# A nanobody against a DivIVA domain-containing protein

The starting design is a nanobody (VHH) modelled against a DivIVA domain-containing protein from Streptomycetaceae.

Target sequence: MVTSSEFRGFDVVRRGYERTQVDRYLRALSQTDAAVPAPAFDVAWRGYDRAQVDARVAELLGNRSTSG

Starting design: QVQLVESGGGLVQAGGSLRLSCTASGYTFSPVYEAWYRQAPGKERELVAAIYKNGNTAYADSVKGRFTISRDNTKNTVSLQMDSLKPEDTAVYYCNAIYLDTRTRRLQYFWGQGTQVTVSS

The binder sits against a target helix running from R50 to N63, the tail that follows it, and a nearby loop from D33 to P39. CDR3 lies along the helix, CDR2 meets its end and the tail, and framework residues L47 and Y37 rest against the loop. Binder Y33, in CDR1, bridges loop and helix.

Numbering is sequential along each chain and follows no antibody scheme. All structures and outcomes here are computed, not measured. Each step edits the binder and is compared with the baseline, the best design up to that point.

## 1. L107E

If L107E is introduced, the predicted result is a large impairment of binding. The CDR3 leucine packs against target D54, V57 and A58, and its backbone hydrogen-bonds to D54. The variant yields no reliable pose. Glutamate probably suffers by bringing a charge onto a largely nonpolar patch, next to an aspartate. The baseline stands.

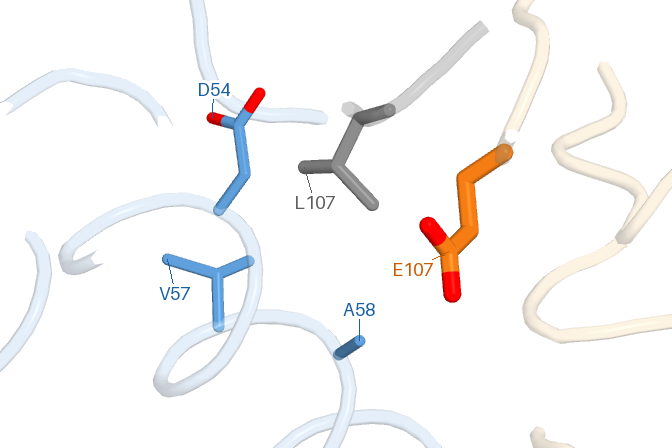
L107E laid onto the baseline pose by target D54, V57 and A58, with the old side chain gray, the new one orange and target residues blue. Only one of the repeated predictions is pictured each time, with dashes for its possible hydrogen bonds; the discussion ignores those that don't recur across predictions.

## 2. N54H

The N54H mutation compromises predicted affinity. In CDR2, asparagine sits against target G62 and N63 and hydrogen-bonds to the backbone of G62 and R64. Histidine still bonds to G62, adds a bond to N63 and touches S65, as binder N56 now does, but it loses the bond to R64. The smaller amide seems to fit the end of the helix better, and it stays.

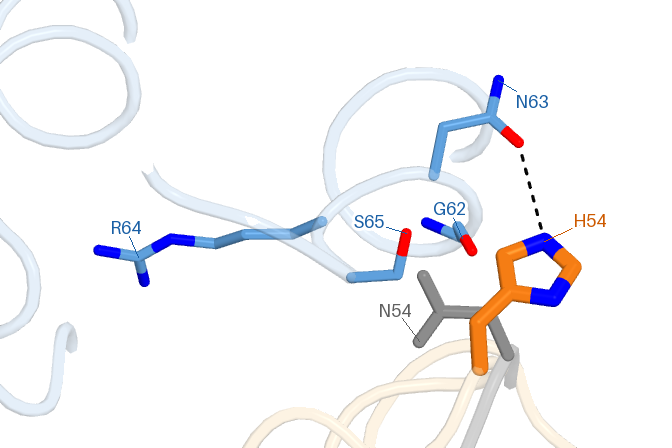
N54H beside target G62, N63, R64 and S65.

## 3. N56V

N56V leaves the binder's modelled hold about as it was. Valine gives up this CDR2 position's hydrogen bond to the backbone of target R64 and instead packs against R64 and T66. Binder Y52 also gains a bond to the backbone of target V36. The gains may offset the loss, and the edit is not carried forward.

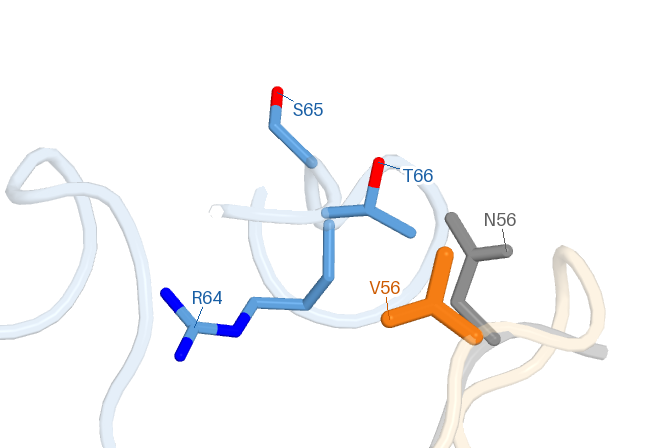
N56V beside target R64, S65 and T66.

## 4. A58S

Variant A58S behaves as an improved binder in the prediction. Alanine and serine at this CDR2 position both touch target A35, while binder L47 loses contact with target P37. These contacts do not explain the gain, although serine does offer a hydroxyl for little added bulk. A58S enters the baseline.

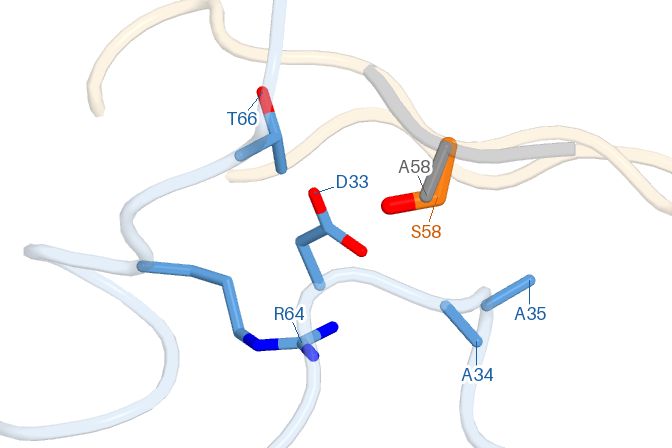
Binder edit A58S among target D33, A34, A35, R64 and T66.

## 5. R105D

For the R105D variant, the computed strength of binding shrinks sharply. The CDR3 arginine only grazes target A51 and D54, yet with aspartate no dependable pose is found. Reversing the charge may cause repulsion from D54 or disturb the shape of CDR3, but such slight contacts cannot settle the cause. Arginine is kept.

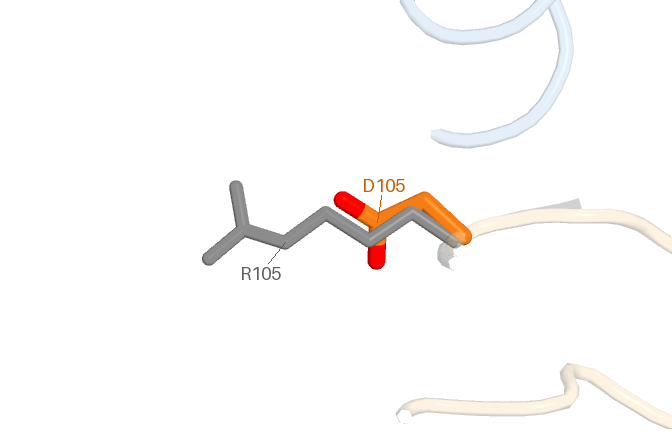
R105D laid onto the baseline pose, with no target residue close enough to be drawn.

## 6. Y59F

If Y59F is introduced, essentially no change in binding is expected. Both rings at this CDR2 position merely brush target A35, so the tyrosine hydroxyl appears to contribute little. The baseline keeps tyrosine.

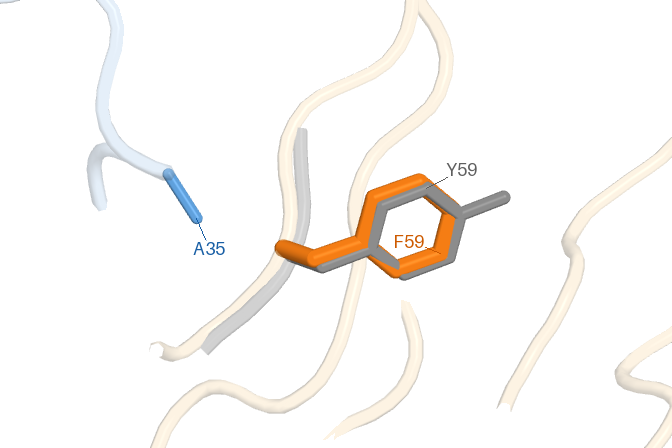
Y59F near target A35.

## 7. L107M

The L107M mutation spares predicted affinity. Methionine retains the backbone bond to target D54 and the packing against D54 and V57. It also reaches target A58, which leucine misses in the current baseline, while binder R106 loses a hydrogen bond to target Y17. Another uncharged, hydrophobic chain seems to serve about equally well, and leucine remains.

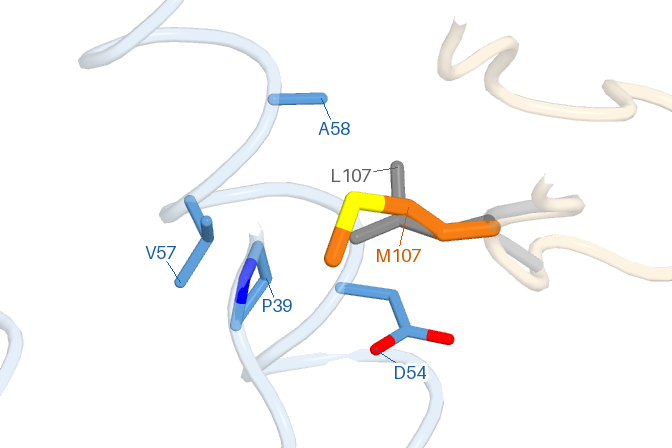
L107M among target P39, D54, V57 and A58.

## 8. K53L

K53L leaves the modelled hold far looser than the baseline's. The CDR2 lysine rests against target G62, and the leucine variant has no credible pose. That contact hardly accounts for so large an effect, though a positive charge may suit the partial negative charge at a helix's C-terminal end. The edit is dropped.

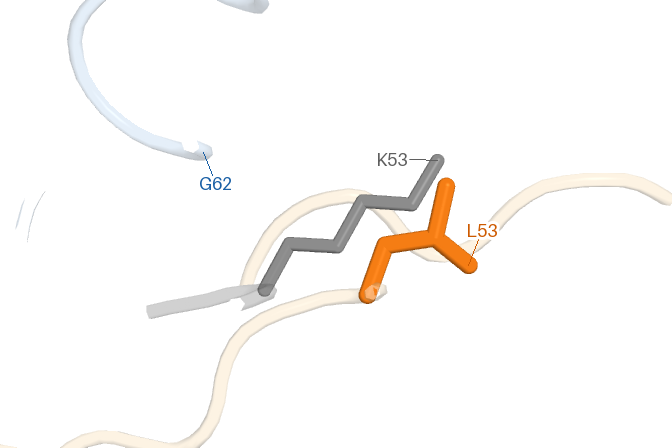
K53L beside target G62.

## 9. Y33Q

Variant Y33Q is predicted to be an improved binder. The CDR1 tyrosine hydrogen-bonds to the backbone of target V36 and packs against A38 and L61, whereas glutamine only skims L61. The gains lie elsewhere: binder L47 recovers target P37, and binder S58 now touches target A34 and hydrogen-bonds to R64. Removing the ring may let the target loop settle better against the binder. Y33Q joins A58S in the baseline.

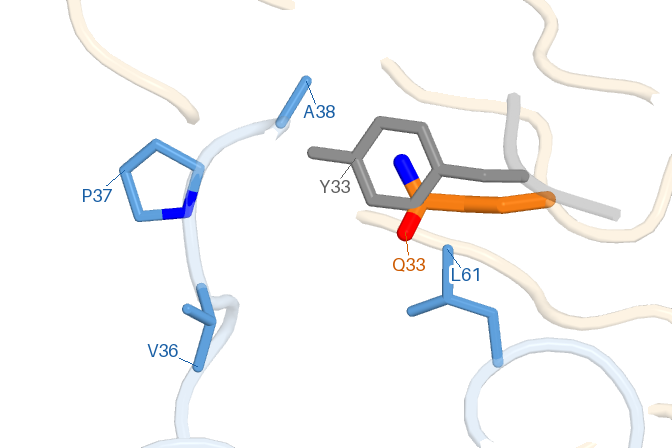
Y33Q among target V36, P37, A38 and L61.

## 10. L107K

For the L107K variant, the expected strength of binding falls steeply. No trustworthy pose replaces the one in which leucine covers target D54, V57 and A58. Lysine could in principle pair with D54, yet both signs of charge have now fared badly while methionine is tolerated. The position apparently needs nonpolar packing, and leucine stays.

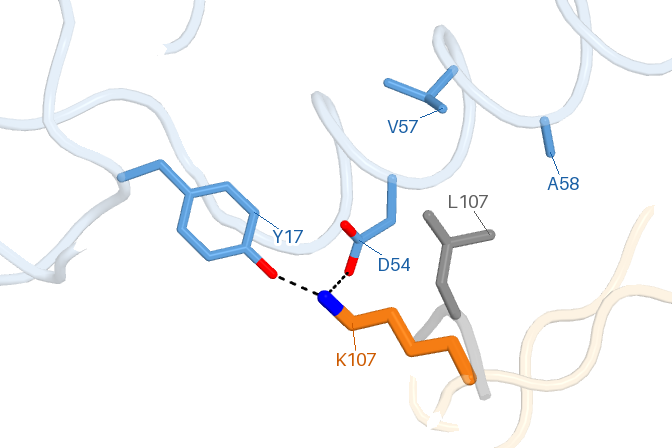
L107K among target Y17, D54, V57 and A58.

## 11. S58W

If S58W is introduced, binding is predicted to be severely impaired. In this baseline, serine hydrogen-bonds to the backbone of target D33 and to R64, and packs against A34 and A35. The tryptophan variant cannot be placed with confidence. A broad, rigid ring probably does not fit between the target's loop and tail. Serine is retained.

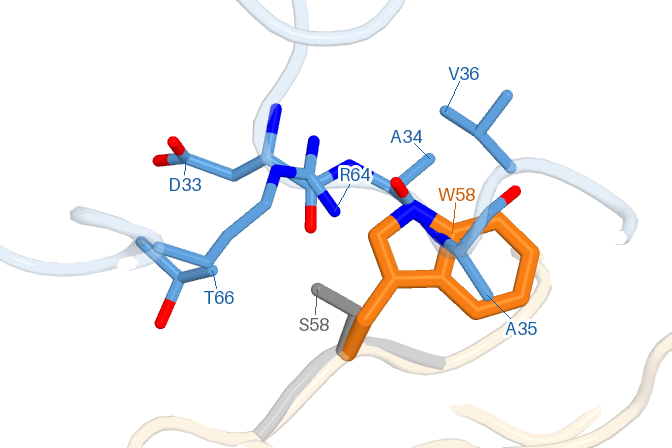
S58W laid onto the baseline pose among target D33, A34, A35, V36, R64 and T66.

## 12. V32Y

The V32Y mutation greatly compromises computed affinity. The CDR1 valine lies against target A58 and L61, and tyrosine gives no convincing pose. The likely reason is that a compact hydrophobic group fits this close to the helix, whereas a long aromatic one crowds it. The baseline is unchanged.

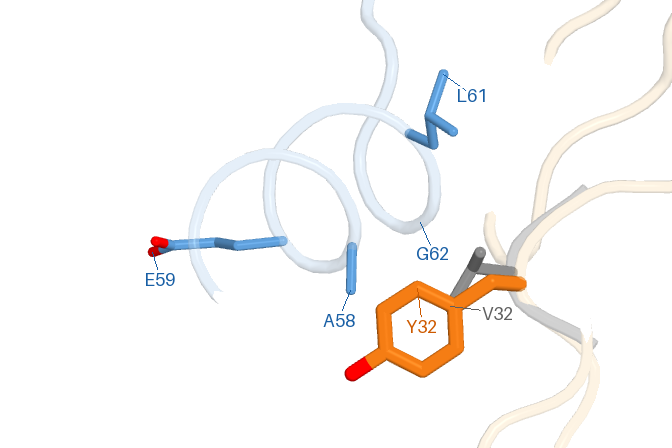
V32Y laid onto the baseline pose by target A58, E59, L61 and G62.

## 13. Y52K

Y52K leaves the predicted hold much looser. The CDR2 tyrosine packs against target L61 and R64 and hydrogen-bonds to R64. With lysine, no reliable pose emerges. The edit removes both ring and hydroxyl and would bring a positive charge near the arginine, any of which could contribute. Tyrosine stays.

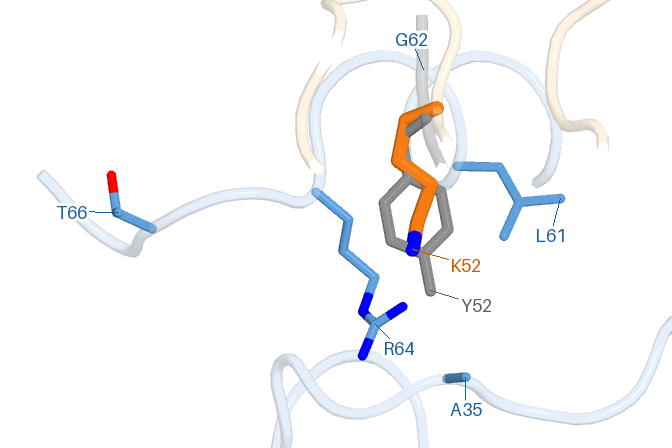
Y52K among target A35, L61, G62, R64 and T66.

## 14. Y52F

Variant Y52F behaves as a badly compromised binder in the model. Phenylalanine touches target A35 and R64 but loses L61 and the hydrogen bond to R64. Binder L47 also loses target V36 and P37, and binder N54 no longer packs against G62. New tail contacts from binder N56 and K64 do not compensate. Since a ring alone is insufficient, the hydroxyl probably helps fix the arrangement, and tyrosine is again kept.

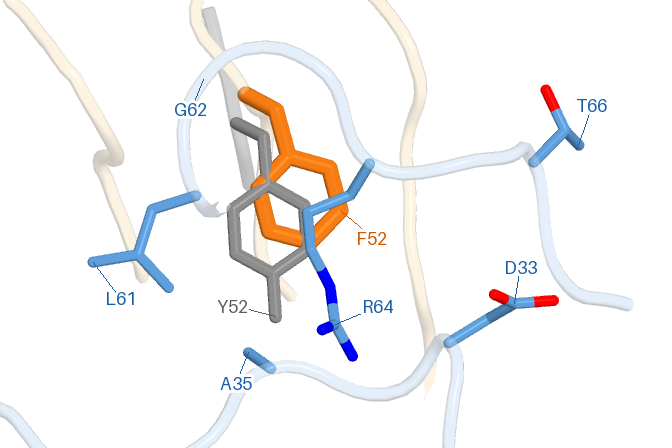
Y52F among target D33, A35, L61, G62, R64 and T66.

## 15. L100Y

For the L100Y variant, the predicted strength of binding grows. The CDR3 leucine packs against target D54 and A58, and tyrosine extends this to A55. Meanwhile binder R106 loses its packing against target R50 and its salt bridge with D54. A flat ring covering more of this alanine-rich helix surface plausibly outweighs those losses. L100Y is added to the baseline.

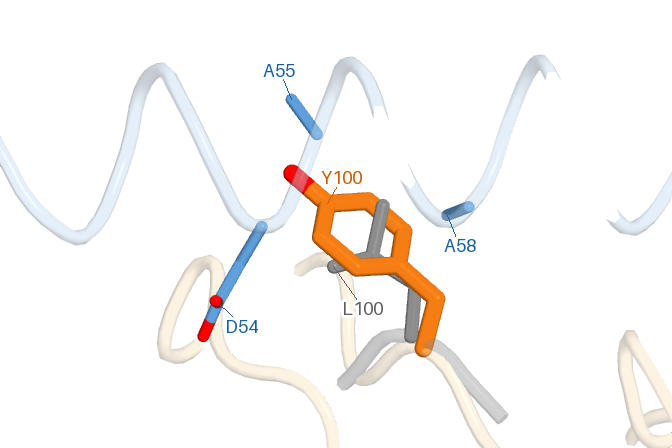
L100Y against target D54, A55 and A58.

## 16. S58Y

If S58Y is introduced, a large impairment of binding is predicted. Tyrosine loses serine's hydrogen bonds to target D33 and R64 and makes only glancing contact with D33, A34 and A35. Binder L47 loses target V36, although binder R106 regains its salt bridge with D54. As with tryptophan, a rigid ring seems unable to nestle against the loop. Serine remains.

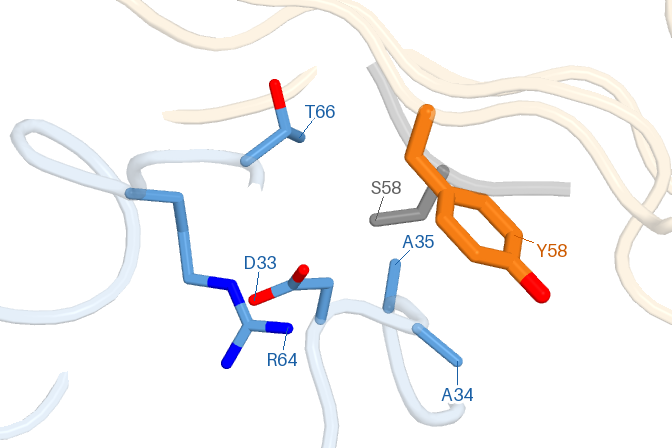
S58Y among target D33, A34, A35, R64 and T66.

## 17. S58R

The S58R mutation leaves expected affinity roughly intact. Arginine keeps the bond to the backbone of target D33, adds one to that of S65, and packs against D33, A34, A35 and R64. However, serine's hydrogen bond to R64 gives way to two positive charges close together, which may cancel the gains. Size alone therefore does not seem to rule out a flexible, polar chain here. The edit is not adopted.

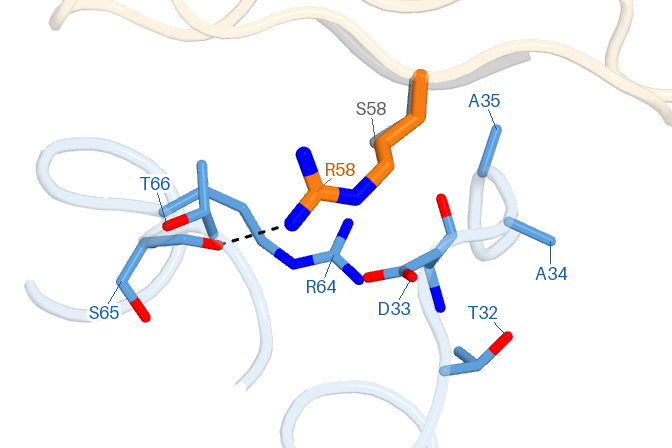
S58R among target T32, D33, A34, A35, R64, S65 and T66.

## The resulting design

The best design is Y33Q+A58S+L100Y. It is predicted to bind far better than the starting design, and its interface is modelled with confidence.

Final sequence: QVQLVESGGGLVQAGGSLRLSCTASGYTFSPVQEAWYRQAPGKERELVAAIYKNGNTSYADSVKGRFTISRDNTKNTVSLQMDSLKPEDTAVYYCNAIYYDTRTRRLQYFWGQGTQVTVSS

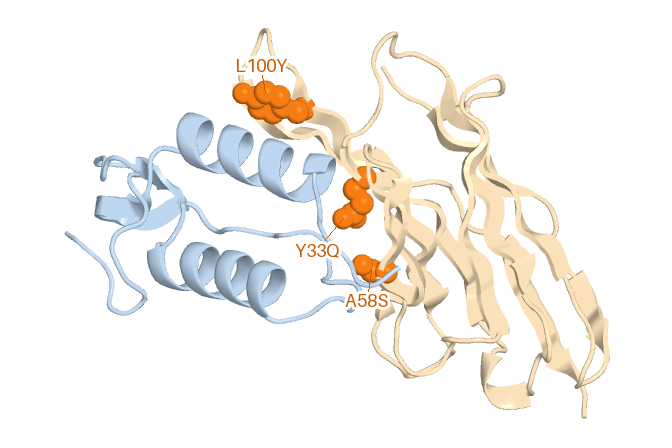
The whole final complex, with the target pale blue, the binder pale orange and the side chains that differ from the start as orange spheres.

## What this target wants from a binder

Along the target helix, the predictions favor nonpolar packing of the right shape: compact valine at binder position 32, leucine or methionine at 107, and tyrosine at 100 to cover target D54, A55 and A58. They disfavor either charge at binder position 107 and tyrosine at 32.

At the helix end and tail, they favor well-placed hydrogen bonds, from binder Y52 with its hydroxyl intact and from N54 in preference to histidine. Binder positions 56 and 59 tolerate the substitutions tried. Binder K53 and R105 are best kept despite their sparse contacts, since leucine and aspartate, respectively, are costly there.

The target loop rests on binder L47, Y37, I98 and Y109, none of which is varied here. Beside it, the predictions favor glutamine over tyrosine at binder position 33, even though it makes less direct contact. At binder position 58 they favor serine, or about equally arginine, each able to bond to the backbone of target D33, and they weigh heavily against tryptophan and tyrosine.